# A minibinder for ribose 5-phosphate isomerase B

Target, ribose 5-phosphate isomerase B: MSKKFYIATDHAGYAVKAYVKELVTNLGHEIIDLGPDSADRVDYPDFAKKCTEAVIANPGSFGILICGTGIGMSIAANKVSGIRAALCHDHYTAQLTRQHNDANVLCFGERVVGKGVIEDIIDAFASTEFEGGRHATRIGKIEAGCSFGADLG

Starting binder: SMAALVRENPAALAEYRALLAEHGVENVDLDGAAGETPEQREIRRRMRAQLRRRLRAQGVDVRPYLDR

The predicted pose of the binder on its target:
């Protein structure tokens, strides 16, 4: 089934953005580039915001956020209610975060992982489905720690 | 490199040959060739993913051959 991805980076992640878009497209998925349009210095939280807002607005979609280490993107993305951003560094972490954490945003660092590992991460993240069951209960506890607009108690 | 994996591992060579036949192609530079067309790149990307999946299913550790 074709999936929808949003991608954003900072200036450090800019150089690999085209490569990642190619990888996602070759797997048969849609990918929408939220910027930046150049390698000029930018503030990564601005792009984490763009990406996470798109994911929230489009249920069932996914985000990809790339910076130098991926850590800043992960921290910024996880401040947004409804986002579960996973910092991944290999096939195993990308696969398991989908299976167990139902991560909807993938984060990694251009300075941390090379192109071969990125290919492996993208393949795992894009092709792995959430397992549900007891993992859904655990995610419910995570989501209960966030602000709710629907608390009418 | 993925080309090195195929050179060094008999199971990888066997899967590489099987994948060539399945895609109907005579040769694929798994690491990318100069002048590669978009169609050739798509086949290469698919073959690389398929090779990794098949070798992992056989217990082969592909991690040393990934560009890290």
């Amino acid at each position: 089934m074709s999936k929808k991805f949003y991608i954003a980076t900072d200036h450090a992640g800019y150089a690999v953005k085209a490569y990642v878009k190619e990888l996602v497209t070759n797997l048969g998925h849609e990918i929408i580039d939220l910027g930046p349009d150049s390698a000029d210095r930018v503030d990564y939280p601005d792009f984490a915001k763009k990406c996470t807002e798109a994911v929230i607005a489009n249920p069932g979609s996914f985000g990809i956020l790339i910076c130098g280490t991926g850590i800043g993107m992960s921290i910024a993305a996880n401040k947004v209610s409804g986002i579960r951003a996973a910092l991944c560094h290999d096939h195993y972490t990308a696969q398991l975060t989908r299976q167990h954490n139902d991560a909807n945003v993938l984060c990694f660092g251009e300075r941390v992982v090379g192109k071969g590992v990125i290919e492996d991460i993208i393949d795992a993240f894009a092709s792995t489905e959430f397992e549900g069951g007891r993992h859904a209960t655990r995610i419910g506890k995570i989501e209960a720690g966030c602000s709710f607009g629907a608390d009418l108690g | 490199s993925m080309a090195a994996l195929v050179r060094e591992n008999p199971a990888a060579l066997a899967e590489y040959r099987a994948l060539l036949a399945e895609h109907g192609v005579e040769n694929v530079d798994l690491d990318g060739a100069a002048g590669e067309t978009p169609e050739q790149r798509e086949i290469r990307r698919r073959m690389r993913a398929q090779l990794r999946r098949r070798l992992r299913a056989q217990g082969v550790d592909v991690r040393p051959y990934l560009d890290r």

Every structure and binding effect described here was predicted by computation, not measured.

## The third helix and the C-terminal tail

The first variant combined the binder replacements R48→N and R68→A, and predicted affinity decreased sharply. In the starting design, R48 on helix 3 formed a salt bridge with target E119, while R68 in the tail lay against target V117 and made a backbone hydrogen bond to G114. The variant could not be placed reliably, so neither replacement could be singled out.

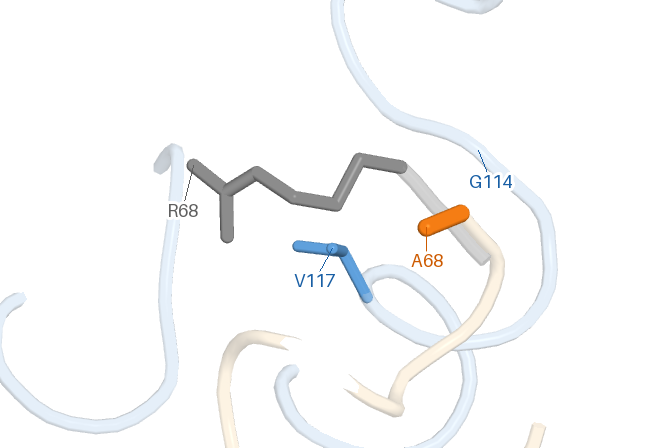
R68→A on the earlier pose near target G114 and V117, with the old side chain gray, the new orange and target residues blue. In every panel, a dashed line is a polar contact in that particular model; the text counts only contacts that most of the models share.

R53→Q with D67→A gave a large predicted loss. R53 had paired with target D123, and the backbone of D67 had bonded to target G116 and V117. Alanine retains those backbone groups, but whether it used them was unclear, as no dependable complex emerged.

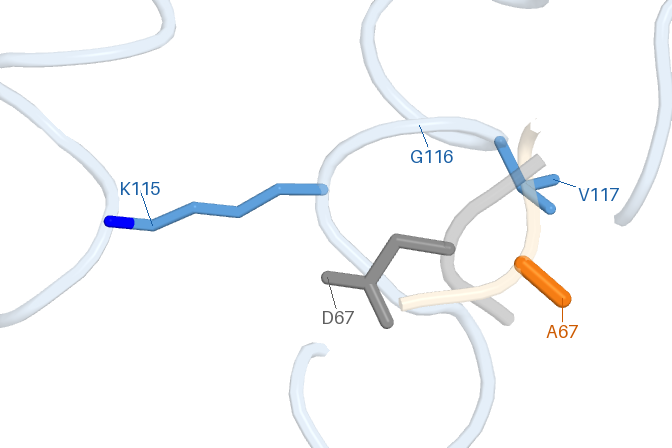
D67→A on the earlier pose, beside target K115, G116 and V117.

Pairing R48→K with D67→W was computed to be strongly unfavorable. Lysine kept the charge facing target E119 but shortened its reach, while tryptophan added bulk beside the target's G116 loop. Either might explain the uncertain binding mode.

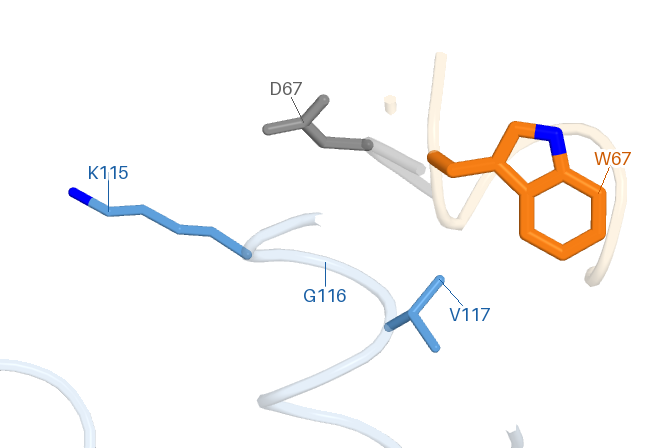
D67→W overlaid on the earlier pose, with target K115, G116 and V117.

For R52→W and L66→V, the predicted effect was strongly negative. R52 had bridged target E119, D120 and D123, and L66 had rested against target G116 and D120. The new contacts were unresolved, but tryptophan could offer that acidic cluster no countercharge.

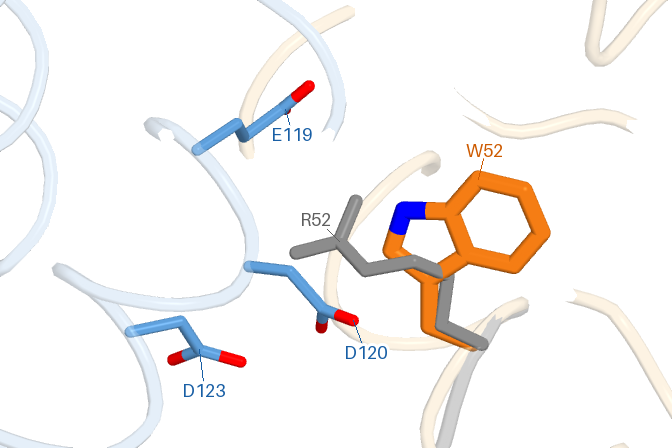
R52→W on the earlier pose, facing target E119, D120 and D123.

R53→H together with D67→Y greatly decreased predicted affinity. Histidine, usually neutral, replaced the partner of target D123, and an aromatic ring entered the tail where it had met target G116 and V117. The binder's position became uncertain.

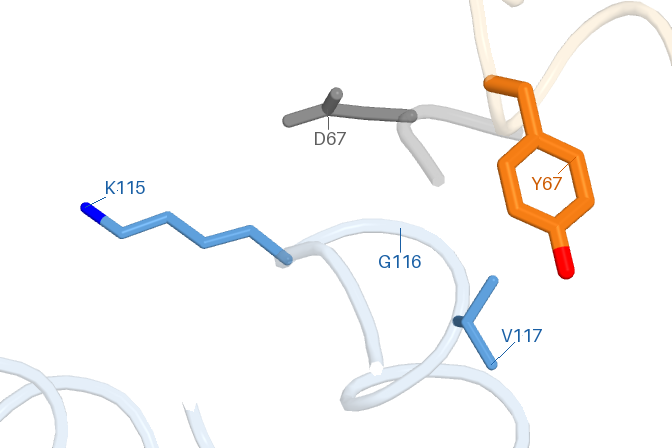
D67→Y on the earlier pose, near target K115, G116 and V117.

## Helix 3 and the target's acidic residues

The combination of R41→V and R48→M produced a large predicted loss. Hydrophobic side chains replaced the salt-bridge partners of target E22 and E119, respectively. With no trustworthy model of the complex, their separate costs remained unknown.

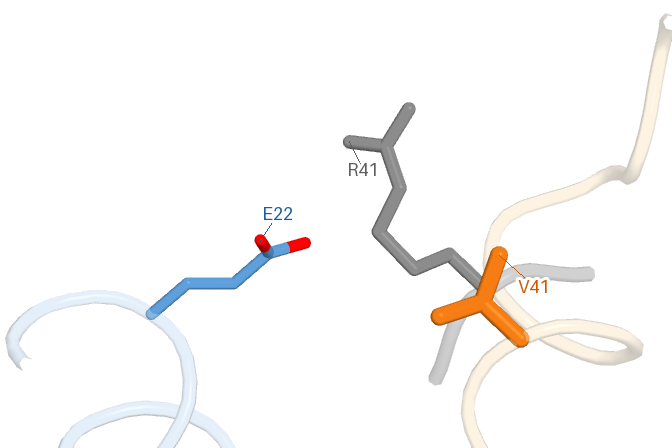
R41→V beside target E22.

E42→D with R52→L was computed to be highly unfavorable and left the binding mode undefined. E42 had only grazed target N26, so the likelier cause was removing the charge of R52 from the target's acidic cluster.

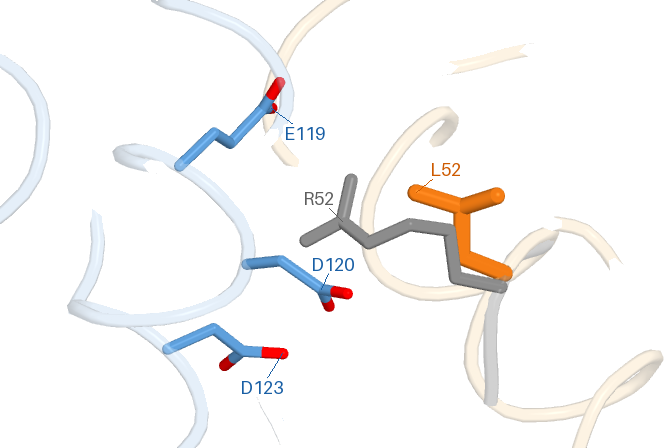
R52→L on the earlier pose, with target E119, D120 and D123.

R41→A with R53→H brought a large predicted gain. The salt bridges to target E22 and D123 disappeared, and neither new residue made a lasting contact. Binder R45 also lost target Y19 and E119, while binder D67 gained contact with target G114 and rearranged its hydrogen bonding to G116. These contacts did not readily explain the gain, but they showed that neither replaced arginine was indispensable. The variant became the incumbent, the design on which further replacements were made.

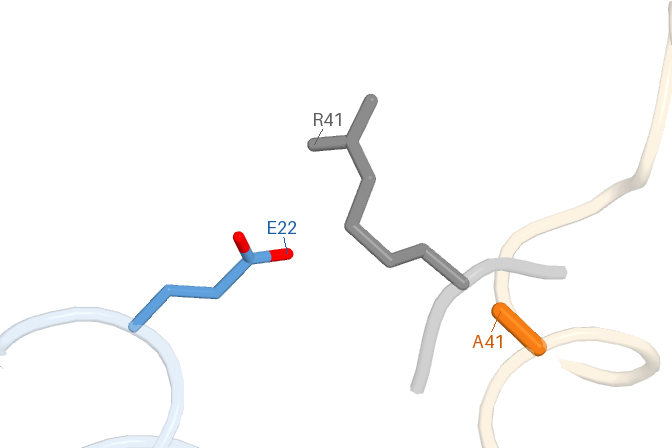
R41→A beside target E22.

With A49→V and R56→E, predicted affinity fell steeply. A49 had only brushed target D123, whereas R56 had leaned on target H91 and paired with D120. No reliable arrangement was found, plausibly because glutamate repelled that aspartate.

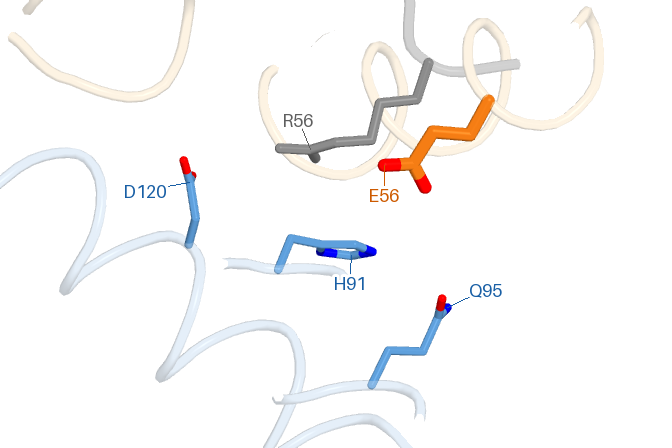
R56→E among target H91, Q95 and D120.

R45→Q plus R52→L had a strongly negative predicted effect. In the incumbent, R45 lay against target N26, and R52 still bridged the acidic cluster. The new interface was unresolved, but leucine at 52 had again accompanied a large setback.

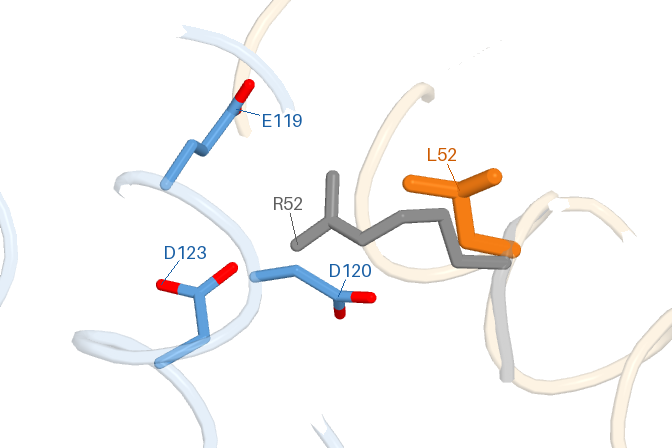
R52→L on the incumbent's pose, near target E119, D120 and D123.

Introducing R48→F and R56→L caused a large predicted loss. Neither side chain could replace the salt bridges to target E119 and D120. Covering carboxylates without a polar partner is generally costly, which may explain why no convincing complex formed.

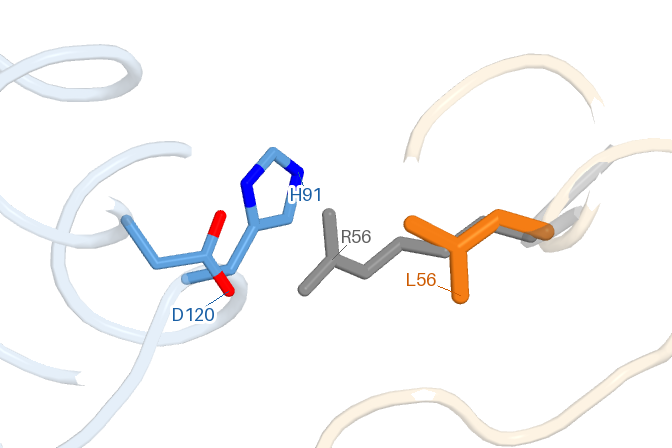
R56→L on the incumbent's pose, beside target H91 and D120.

R56→K with L66→M was computed to be very unfavorable, and the binder's placement became doubtful. Both replacements were conservative, retaining positive charge for target D120 and a hydrophobic group for target G116 and V117. Side-chain shape therefore seemed to matter at one or both positions.

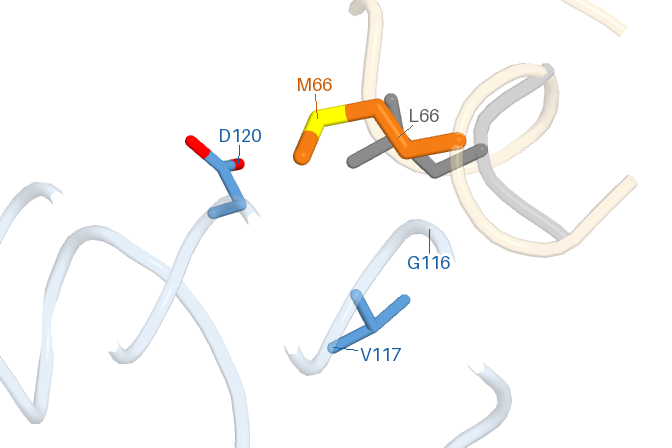
L66→M on the incumbent's pose, with target G116, V117 and D120.

After R45→S and R56→N, predicted affinity decreased greatly. These short, neutral residues may have been unable to reach target N26, H91 and D120 as the arginines had, although the model was too uncertain to tell.

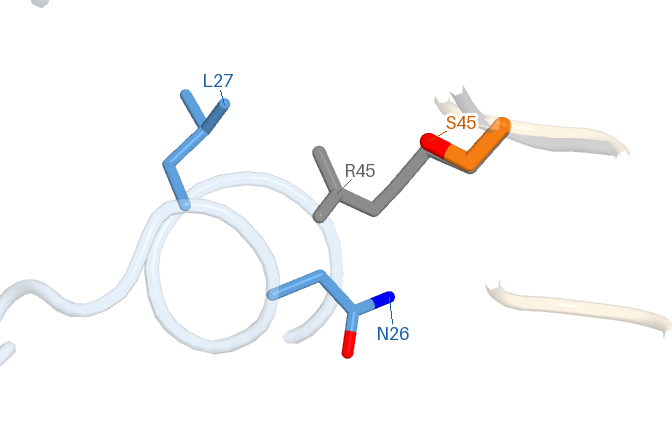
R45→S on the incumbent's pose, near target N26 and L27.

The variant carrying R52→H and R56→K showed a large predicted loss and no well-defined interface. Both arginines had engaged target D120. Their long side chains and broad guanidinium groups probably suited that acidic surface better than the histidine and lysine pair.

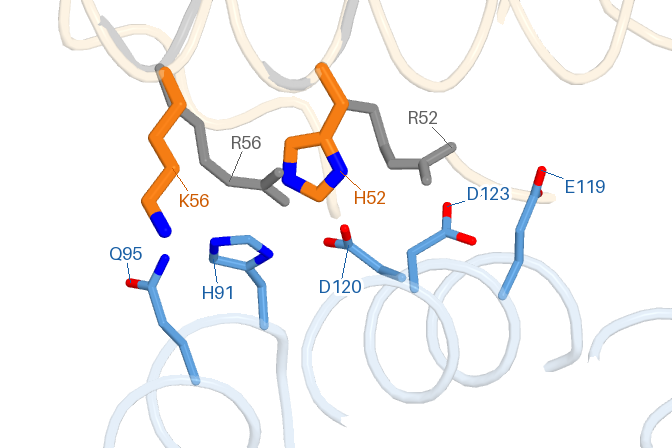
R52→H and R56→K on the incumbent's pose, with target H91, Q95, E119, D120 and D123.

## The target helix bearing E22 and N26

For E42→K with R45→Y, the predicted effect was positive. K42 reached target N26, where glutamate had made no steady contact. Y45 kept arginine's contact with target N26, added L23, E22 and E119, and hydrogen-bonded to E22. Binder A49 settled against target D123, although the tail lost contacts with target G114 and V117. Tyrosine's broad ring and polar tip plausibly suited this mixed surface, but its contribution was not isolated. Both replacements entered the incumbent.

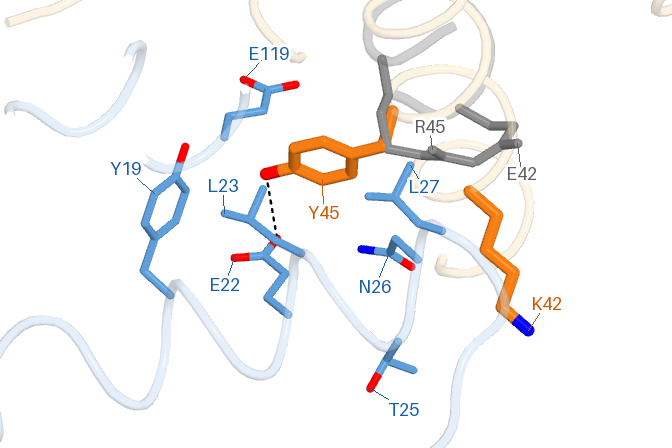
R45→Y and E42→K with target residues including E22, L23, N26 and E119.

Y45→Q with L66→Y decreased predicted affinity. Q45 hydrogen-bonded to target N26 and the L23 backbone but gave up E22 and E119. Y66 added contact with target V117 and a hydrogen bond to D120, while binder R52 lost its bridge to target D123. The new hydrogen bonds apparently did not repay what was lost.

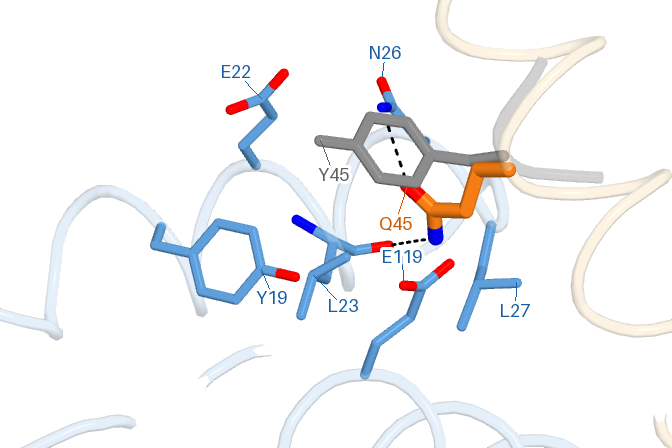
Y45→Q with target residues including E22, L23, N26 and E119.

## The target's G116 loop and neighboring helices

A49→E with D67→P was computed to be strongly unfavorable. No credible complex resulted, but two causes were plausible. Glutamate brought negative charge to where alanine had touched target D123, and proline removed an amide hydrogen and restricted the backbone where the tail had bonded to target G116.

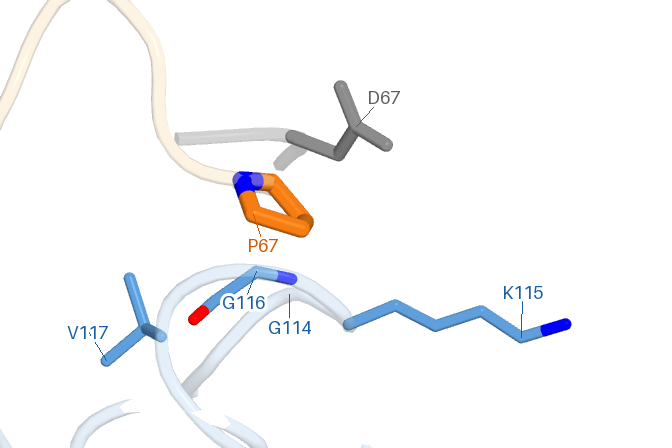
D67→P on the incumbent's pose, beside target G114, K115, G116 and V117.

H53→R with D67→E yielded a predicted gain. The restored arginine only skimmed target D123, and E67 kept the backbone bond to target G116 despite approaching the like charge of E119. Binder R68 gained a backbone bond to target K115, while R52 lost its bridge to target D123 and L66 its contact with target D120. This mixed exchange offered no clear explanation. Both replacements were carried forward.

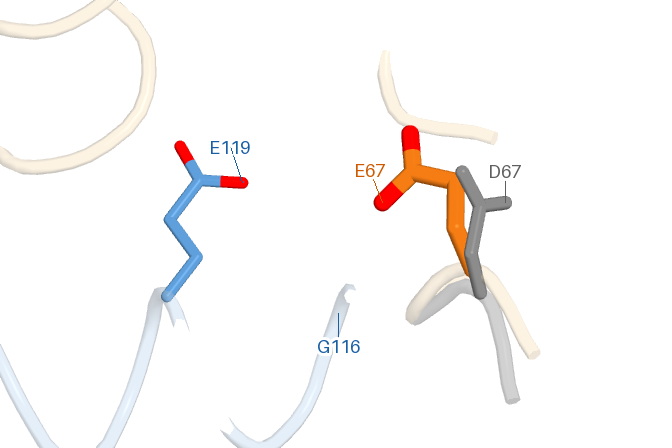
D67→E near target G116 and E119.

Y45→W with R52→N sharply decreased predicted affinity. Tryptophan retained tyrosine's partners and added target Y19, but asparagine offered just a hydrogen bond to target D120 in place of salt bridges to E119 and D120. Among other shifts, binder K42 and A49 lost their contacts with target N26 and D123. Losing R52 was the likelier cause, consistent with every other variant that replaced it.

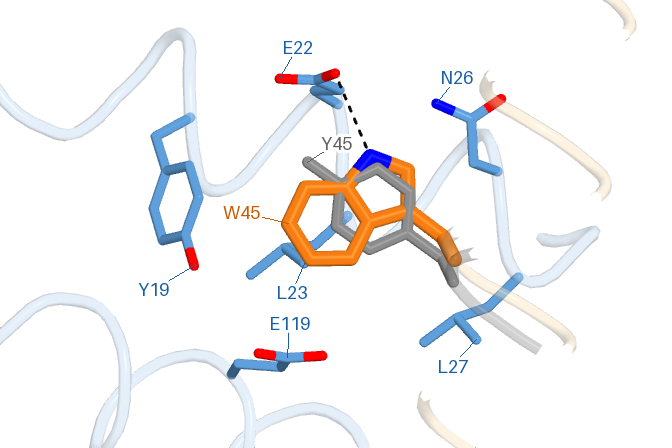
Y45→W with target residues including Y19, E22, L23, N26 and E119.

## The whole interface

The best design overall came from the H53→R, D67→E variant. It differed from the start by R41→A, E42→K, R45→Y and D67→E, which together gave a large predicted gain and a confidently modelled interface.

Final binder: SMAALVRENPAALAEYRALLAEHGVENVDLDGAAGETPEQAKIRYRMRAQLRRRLRAQGVDVRPYLER

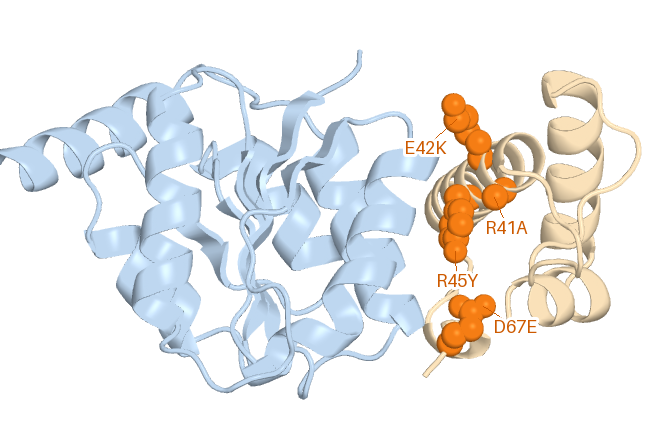
The final complex, with the target pale blue, the binder pale orange and side chains that differ from the start as orange spheres.

The predictions favored arginines at binder positions 48, 52 and 56, facing target E119, D120 and H91. Every variant that replaced one fared far worse, even with lysine, although each carried two replacements. Positive charge was not needed everywhere: alanine served at 41, and histidine was tolerated at 53.

Beside these arginines, the favored design spread tyrosine at 45 across target E22, L23, N26 and E119, with lysine at 42 against target N26 and a small alanine at 49 against target D123. Its tail held the target's G116 loop through leucine at 66 and backbone hydrogen bonds from an acidic residue at 67 and arginine at 68. With the caution that paired replacements require, the predictions argued against acidic residues at 49 or 56, smaller polar residues at 45, substitutes for leucine at 66, and alanine, proline or aromatic rings at 67.